# Designing a nanobody against a flavin reductase family protein

The target is a flavin reductase family protein from Emcibacteraceae: MMEKALAGAMRRYASSVSVVSCRDRDGNCYAVTATAVSSVSFDPPSMLVCLNRKTALADVLVKVEEFAINFLNSNQVAVSNDCAGGRKAGERVEAENWNMEGDGTPTLKGAQAVILCRRTENHTYGSHEIFIGDVVDVEIEEKVDPLIYLNGQYGTFSPFPAAE

The starting nanobody, numbered sequentially along its chain, is: QVKLEESGGGLVQAGGSLRLSCAASERTLRDYSFAWFRQAPGAEREFVAVIKRIGNKTYYADSVKGRFTISRDNAKVTVYLQMNNLKREDTAVYFCAVLKPGRTTFGEESFAYWGQGTQVTVSS

Co-folded model of the target and the binder:
């Protein structure tokens, strides 16, 4: 009963869609779609992500220090679906959509923004792991055209007409 | 504490090449975006090139595009500036520096941990 009520409330909460990415010490890449993403502070610049502990990425990120938060563009629904379970975990990060060469954290090509973070804290609560990271680097796309998730559906942002 | 030490400067004839190196403390290279700046006598320090942490993306000043290449080698903890087809106006002290976290512009104020510099002199 309480779980259904909370789920109902959350379906009314519009979210920008992100994919969290990282690389383990063996060089394997991981990505998971997430909407539980927030800024924390600008002193220092910091981000928060909340991930289900069942995900491989959550297990990796407790051990490694670097991750990226990739804000999706409205035309990146396929990436969102792949990283939410539509593709096997080991196949999600690939050269067509990702900057993955070398030993750095993979980052999404064409994203609305990429925020590279160093994990400073993590905390287990229930089924989830909360990660906090200090911002190391940022890339932004000039055009603001984010992928939105609301009521179980993908969409875009349509602002009100400008006042005259 | 991050420390940067430039090397590879010297005297070269116009049209020649030099490769500058910037050695960083072991913990810092993978973590940061790095830039080269230069300062000619009597001039302000000017941006030359940057290599970003995200995607190793590079940006260049217009005056050096096509002639200079910034790169890094994490295994050697070193950032490089390959300078080809050198001109007399490239004569300057060259400095490396670290981009402050979260900065997206490449003005001098965006950078920290400046090295001591290495002299490049281009003769006719």
């Amino acid at each position: 009963m309480m779980e259904k009520a909370l789920a109902g409330a959350m379906r009314r909460y519009a979210s920008s869609v992100s994919v969290v990415s990282c690389r383990d010490r063996d060089g394997n890449c991981y990505a998971v779609t997430a909407t539980a993403v927030s800024s924390v502070s600008f002193d220092p610049p910091s981000m928060l992500v909340c991930l289900n502990r069942k995900t491989a990425l959550a297990d990796v990120l407790v051990k490694v220090e670097e991750f990226a938060i990739n804000f999706l563009n409205s035309n990146q629904v396929a990436v969102s679906n792949d990283c939410a379970g539509g593709r096997k975990a080991g196949e999600r990060v690939e050269a067509e959509n990702w900057n993955m060469e070398g030993d750095g954290t993979p980052t999404l090509k064409g994203a609305q923004a990429v925020i590279l973070c160093r994990r400073t804290e993590n905390h287990t609560y229930g089924s989830h792991e909360i990660f906090i990271g200090d911002v190391v680097d940022v890339e932004i796309e000039e055009k603001v055209d984010p992928l939105i998730y609301l009521n179980g559906q993908y969409g875009t942002f349509s602002p009100f007409p400008a006042a005259e | 504490q991050v420390k940067l030490e430039e090397s590879g400067g010297g005297l070269v004839q116009a049209g020649g090449s030099l490769r500058l190196s910037c050695a960083a403390s072991e913990r810092t290279l993978r973590d940061y975006s790095f830039a080269w700046f230069r300062q000619a006598p009597g001039a302000e320090r000017e941006f030359v090139a940057v290599i970003k942490r995200i995607g190793n993306k590079t940006y260049y000043a217009d005056s050096v595009k096509g002639r200079f290449t910034i790169s890094r080698d994490n295994a050697k903890v070193t950032v490089y500036l390959q300078m080809n087809n050198l001109k007399r106006e490239d004569t300057a002290v060259y400095f490396c520096a670290v981009l402050k976290p979260g900065r997206t512009t490449f003005g001098e104020e965006s950078f920290a941990y400046w090295g001591q510099g290495t002299q490049v002199t281009v003769s006719s």

All structures and binding effects described here, however plausible, are computed rather than measured.

## CDR1 and CDR2

The first variant is Arg30Gly/Ile54Met. In the starting nanobody, Arg30 only grazes target Asp103, whereas Ile54 lies against target Thr107, Val114, Leu116 and residues 137 to 139, with a backbone hydrogen bond to Asp137. With these substitutions, predicted binding weakens. No reliable bound structure emerges. Disturbing the well-surrounded isoleucine seems the likelier cause, but the two effects cannot be separated.

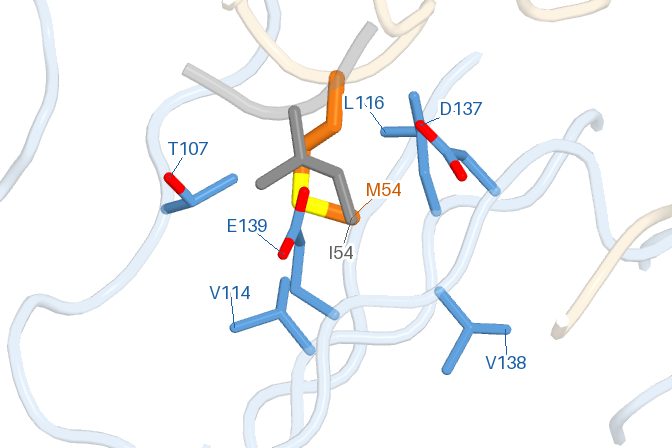
Ile54Met beside target Thr107, Val114, Leu116 and residues 137 to 139, with the old side chain gray, the new one orange and the target blue. Throughout, dashed lines are the polar contacts of just the one model drawn; the discussion ignores those that don't recur across predictions.

The starting design remains the parent, meaning the best design so far, on which each variant is built. Arg53Glu reverses the charge of a residue that forms a salt bridge with target Glu66, rests on Leu116 and Asp137, and hydrogen-bonds to Asp137 through its backbone. If the parent is changed in this way, it is expected to bind far less strongly. Its placement becomes uncertain, probably because the target's Glu66 and Asp137 repel the new carboxylate.

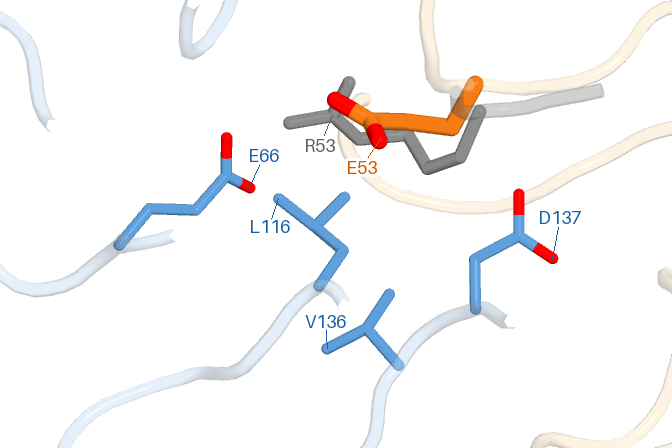
Arg53Glu superimposed on the parent's pose, with target Glu66, Leu116, Val136 and Asp137.

## CDR3 and the target's nonpolar side chains

Thr104Ile replaces a CDR3 residue in slight contact with target Val138. The predicted effect on binding is favorable. Ile104 settles against target Val138 and Ile140, suggesting that a larger side chain without a hydroxyl group buries this hydrophobic patch better. This variant becomes the parent.

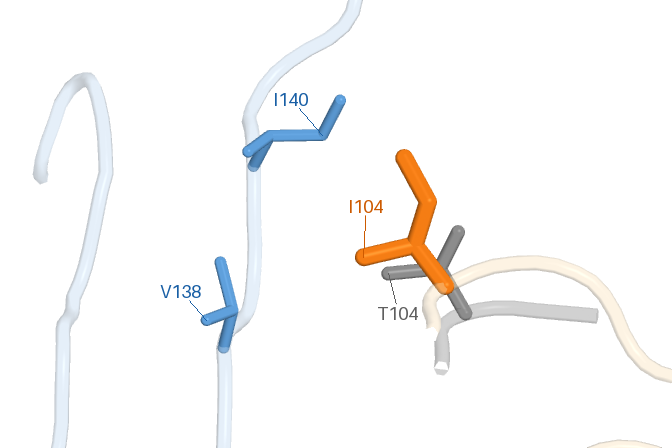
Thr104Ile with target Val138 and Ile140.

Pro101Gly removes a ring that brushes target Pro45, Val135 and Val136. In the prediction, this variant holds the target more loosely than the parent does. Gly101 keeps faint contact with both valines. Since little contact is lost, the cost may lie in flexibility: proline restrains a loop, while glycine frees it.

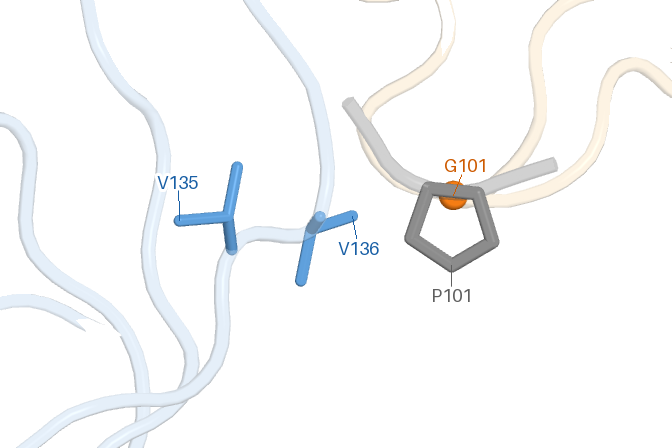
Pro101Gly with target Val135 and Val136.

Gly102Leu adds a side chain where the loop skims target Val135, Val136 and Val138. With leucine here, modelled binding weakens sharply. The complex has no dependable geometry to inspect, but a bulky, branched hydrocarbon may not fit this close approach, even among nonpolar neighbors.

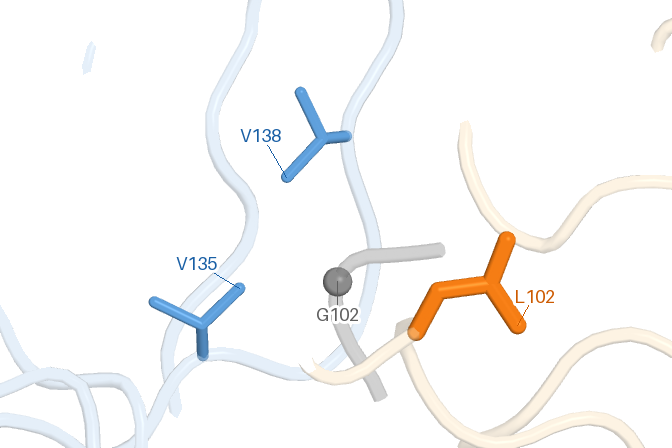
Gly102Leu superimposed on the parent's pose, with target Val135 and Val138.

## Across the binding loops

Arg53Phe/Pro101Trp puts aromatic rings in place of the arginine paired with target Glu66 and the proline near target Pro45, Val135 and Val136. If the parent takes both substitutions, it is predicted to bind much less strongly. No clear binding mode is found. Either ring could crowd the interface, and neither can be blamed alone.

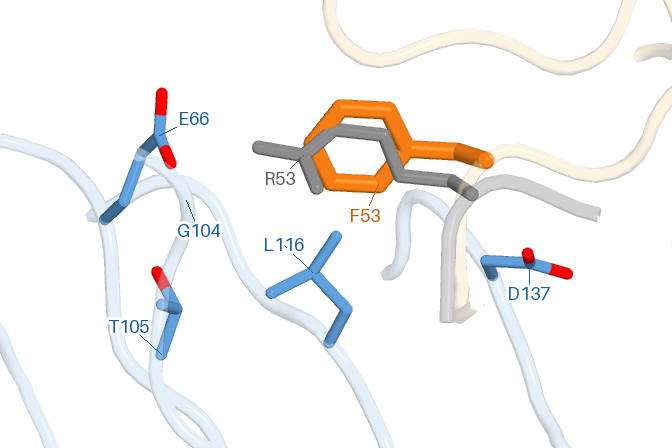
Arg53Phe with target Glu66, Gly104, Thr105, Leu116 and Asp137.

Phe34Tyr adds a hydroxyl group to a CDR1 residue that has no lasting contact with the target. The computed effect is about neutral. Tyr34 also stays out of the interface, which probably explains the result, and the parent keeps phenylalanine.

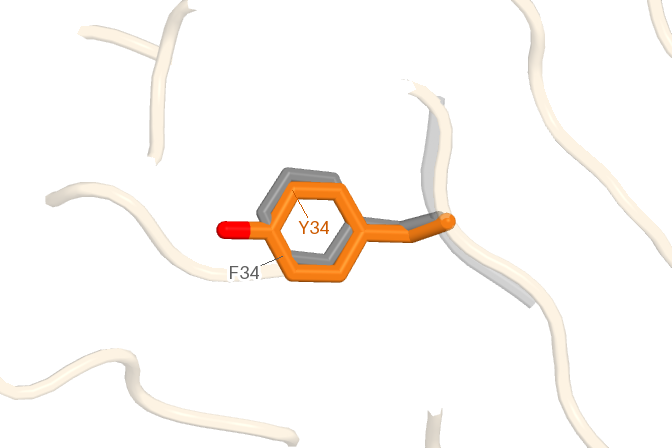
Phe34Tyr, with no target residue near enough to draw.

Lys52Gly/Ile54Gln alters two CDR2 residues. Lys52 forms salt bridges with target Asp137 and Glu139 and a hydrogen bond to the backbone of Val138, while Ile54 covers the patch around target Val114 and Leu116. As for binding, this variant is predicted to hold the target far more loosely. It cannot be placed with confidence. Removing a complementary charge and putting an amide on a hydrophobic patch could both contribute.

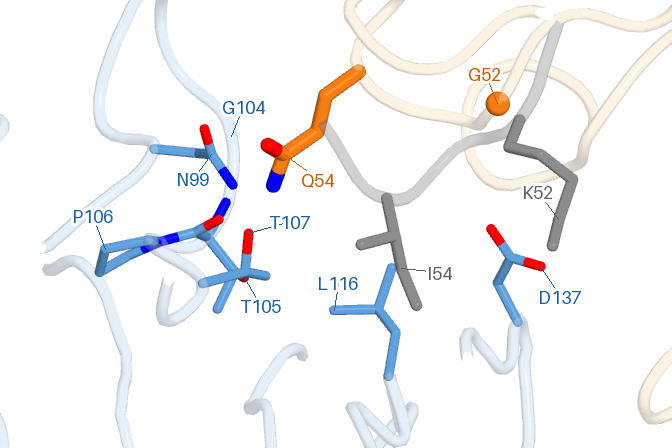
Lys52Gly/Ile54Gln superimposed on the parent's pose, with target Asn99, residues 104 to 107, Leu116 and Asp137.

Gly55Ala adds a methyl group to a residue that just reaches target Thr107. With this substitution, predicted binding improves. Ala55 rests against target Asn99, and elsewhere binder Asp31 no longer sits close to the like charge of target Glu66. The added packing, reduced repulsion or a stiffer loop may account for the gain. Ala55 joins Ile104 in the parent.

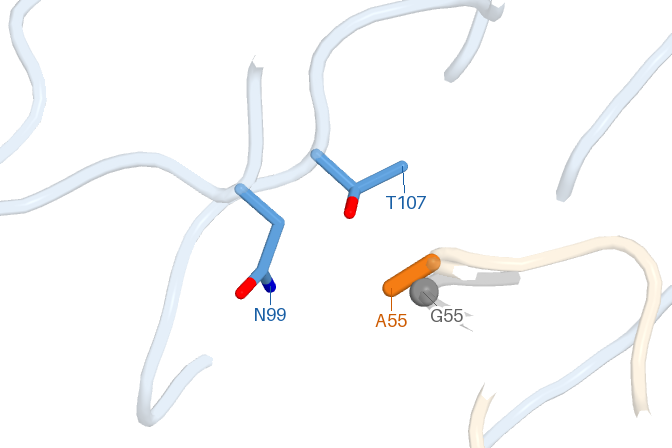
Gly55Ala with target Asn99 and Thr107.

Gly102Ile places a β-branched residue where glycine lightly meets target Val135, Val136 and Val138. If the parent carries it, binding is expected to be far weaker. Ile102 only grazes target residues 42 to 45. Binder Ile104 leaves target Val138 and Ile140 for Pro45 and a backbone hydrogen bond with Phe42, while binder Tyr32 meets target Val136. The new side chain apparently displaces CDR3, and the replacement contacts do not seem to repay the loss.

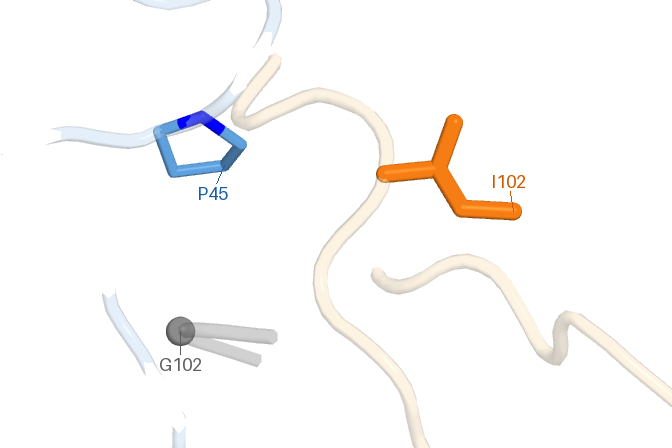
Gly102Ile near target Pro45, with the parent superimposed on the variant's pose.

## Around target Glu66 and Arg118

Asp31Trp/Arg53Leu replaces two charged residues. Asp31 forms a salt bridge with target Arg118, and Arg53 forms one with target Glu66 while lying along Leu116, Val136 and Asp137. The predicted effect of the pair is favorable.

Trp31 spreads over target Glu65, Glu66, Arg118 and Val136, and Leu53 preserves the arginine's packing and backbone hydrogen bond. Binder Arg30 now pairs with target Glu66, Lys52 gains packing against target Asp137, and Tyr59 loses its packing against target Glu139. Long charged side chains have hydrocarbon stems on which a ring can lie, so broader burial plausibly outweighs the lost salt bridges. The credit belongs to the pair, and both substitutions pass into the parent.

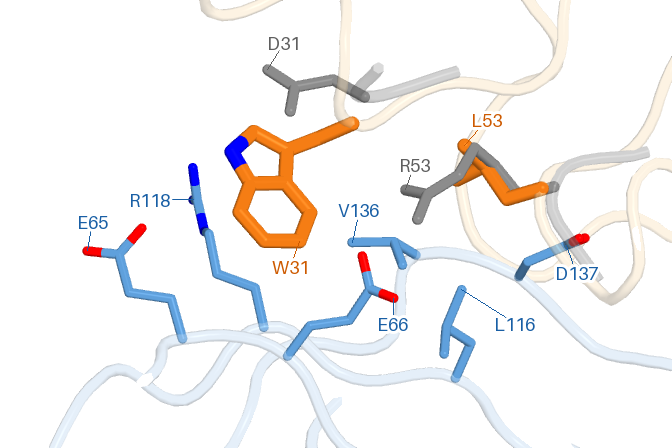
Asp31Trp/Arg53Leu with target Glu65, Glu66, Leu116, Arg118, Val136 and Asp137.

## Along target residues 135 to 139

Gly102Asn introduces a small amide where glycine now brushes target Val135 and Val138. This variant is modelled to bind about as tightly as the parent. Asn102 leans on target Pro45, without evident benefit, and is not adopted. The position therefore seems to admit a compact polar side chain more readily than leucine or isoleucine, perhaps also because asparagine can adopt backbone conformations typical of glycine.

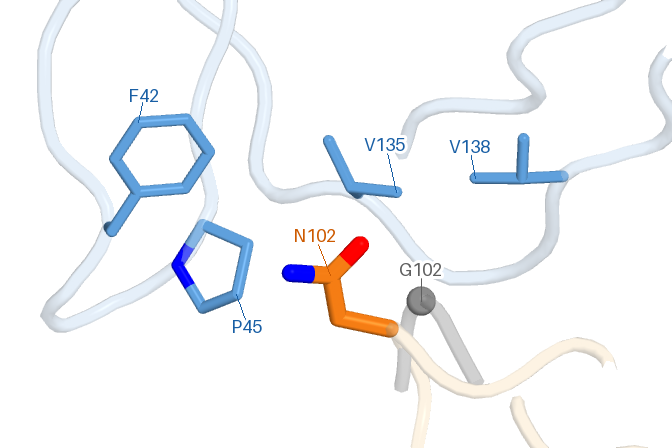
Gly102Asn with target Phe42, Pro45, Val135 and Val138.

Lys52Tyr changes only the lysine that links target Asp137, Glu139 and the backbone of Val138. With tyrosine here, predicted binding weakens greatly. Tyr52 finds no stable partner. Binder Leu53 and Ile54 lose their backbone hydrogen bonds to target Asp137, and Tyr59 loses its bond to target Glu139. Framework residues Asp73 and Asn74 instead approach target Asp103, the first as a like charge and the second through a hydrogen bond. The lysine appears to hold all of CDR2 in register with the target strand.

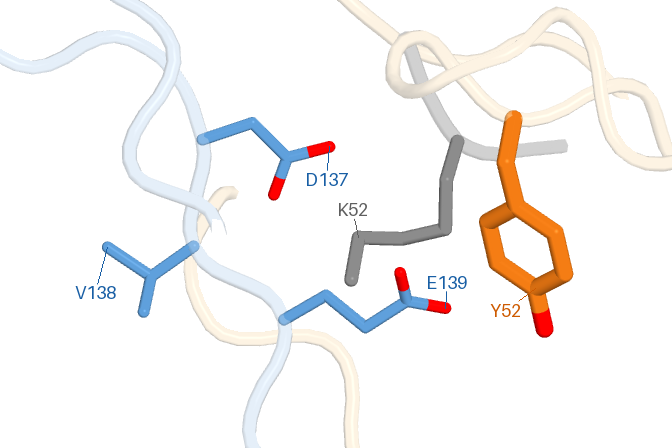
Lys52Tyr with target Asp137, Val138 and Glu139.

## The flanks of CDR3 and CDR1

Ser110Asp adds a negative charge at a CDR3 position with no persistent target contact. Its predicted effect is roughly neutral. Asp110 likewise has no partner, presumably lying too far away to matter, and serine is retained.

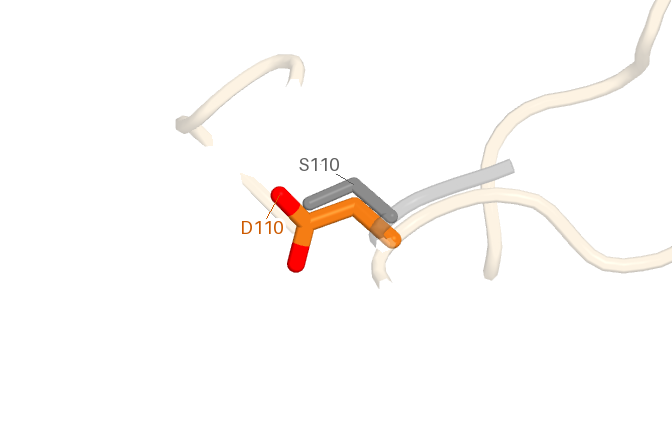
Ser110Asp, with no target residue within drawing range.

Thr28Ser/Gly102Asn combines a change at a CDR1 threonine outside the interface with one at the glycine beside target Val135 and Val138. As for this pair, the variant is expected to bind much like the parent. Ser28 makes no steady contact, Asn102 again meets target Pro45, and binder Pro101 rests against target Val136. The extra contacts bring no clear gain, so the parent is unchanged.

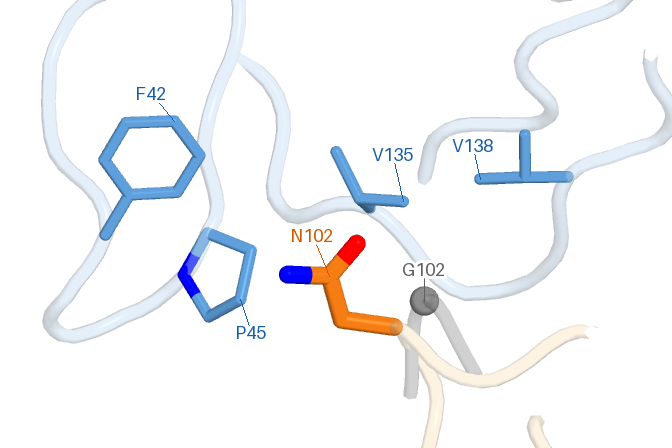
Gly102Asn in the double variant, with target Phe42, Pro45, Val135 and Val138.

Thr28Ser alone removes a methyl group from the same threonine, which has no regular partner on the target. With this substitution, computed binding holds about steady. Ser28 also stays clear of the target, consistent with a position that contributes little, and it is not carried forward.

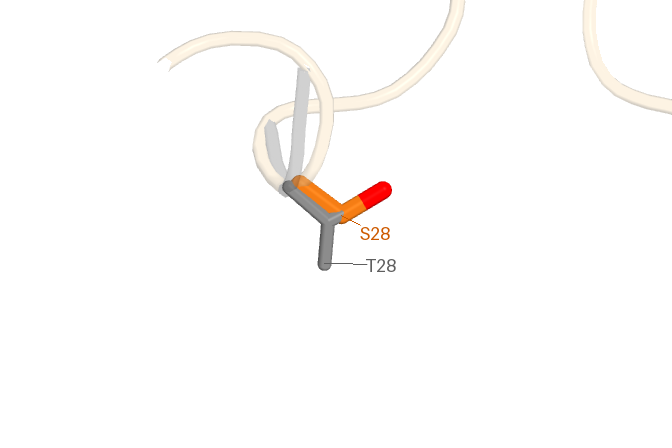
Thr28Ser, with no target residue close enough to show.

## The packing surfaces of CDR1 and CDR2

Trp31Phe shrinks the ring that covers target Glu65, Glu66, Arg118 and Val136. If the parent is altered this way, it is predicted to bind less strongly. Phe31 lies against Arg118 alone, and binder Arg30 switches its salt bridge from target Glu66 to Glu65. The breadth of the indole probably matters more than aromatic character as such.

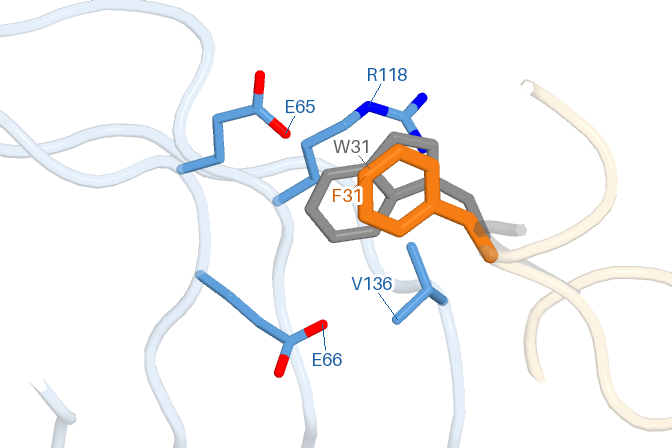
Trp31Phe with target Glu65, Glu66, Arg118 and Val136.

Ile54Trp enlarges the side chain nestled among target Thr107, Val114, Leu116 and residues 137 to 139. The predicted effect is strongly unfavorable. No trustworthy arrangement of the complex results, most likely because a site that suits isoleucine cannot accommodate a rigid indole.

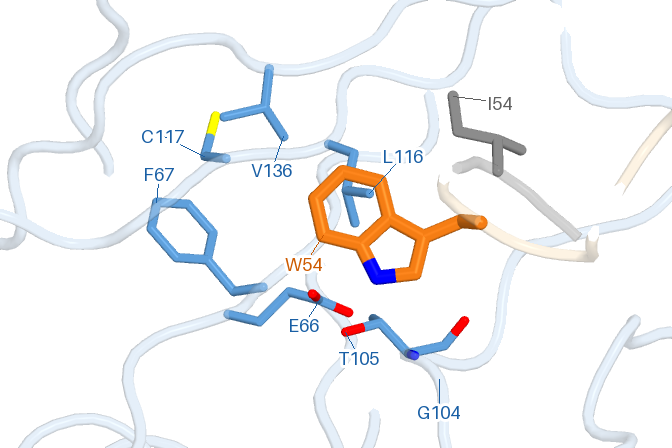
Ile54Trp superimposed on the parent's pose, with target residues including Glu66, Phe67, Leu116 and Val136.

## What the target asks of a binder

The best design carries Asp31Trp/Arg53Leu/Gly55Ala/Thr104Ile. It is predicted to bind far better than the starting nanobody, and its interface is modelled with confidence.

Its sequence is: QVKLEESGGGLVQAGGSLRLSCAASERTLRWYSFAWFRQAPGAEREFVAVIKLIANKTYYADSVKGRFTISRDNAKVTVYLQMNNLKREDTAVYFCAVLKPGRITFGEESFAYWGQGTQVTVSS

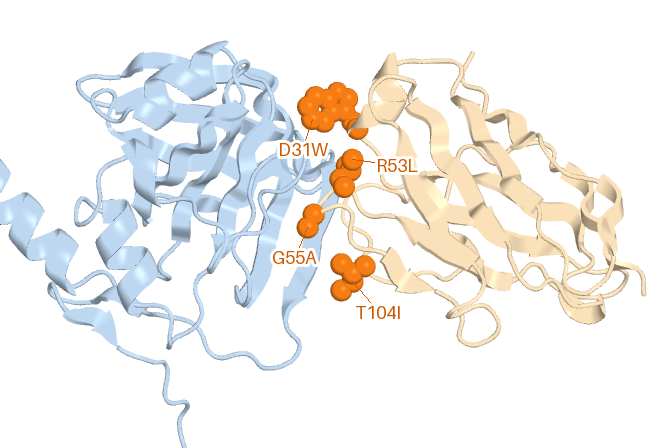
The final complex, with the target pale blue, the binder pale orange and the side chains that differ from the start as orange spheres.

The predictions favor an interface centered on CDR2 and the target strand from Val135 to Ile140. Binder Lys52 supplies a positive charge between target Asp137 and Glu139, Tyr59 hydrogen-bonds to Glu139, and the backbone of binder residues 53 and 54 bonds to Asp137. Medium-sized aliphatic side chains suit those two positions: isoleucine at 54 and, at least alongside Trp31, leucine at 53.

Around this center, the predictions favor packing matched to the space available. A broad tryptophan at binder position 31 covers the surface around target Arg118, with binder Arg30 pairing with target Glu66. A small alanine at 55 meets target Asn99, and an isoleucine at 104 covers target Val138 and Ile140. CDR3 fares best with proline at 101 and glycine or asparagine at 102, while the substitutions tried at 28, 34 and 110 make little difference.

The changes to avoid in the binder, on the same computed evidence, are removal of Lys52, a negative charge at 53, a large ring at 54, a smaller ring at 31, glycine at 101 and a bulky aliphatic side chain at 102.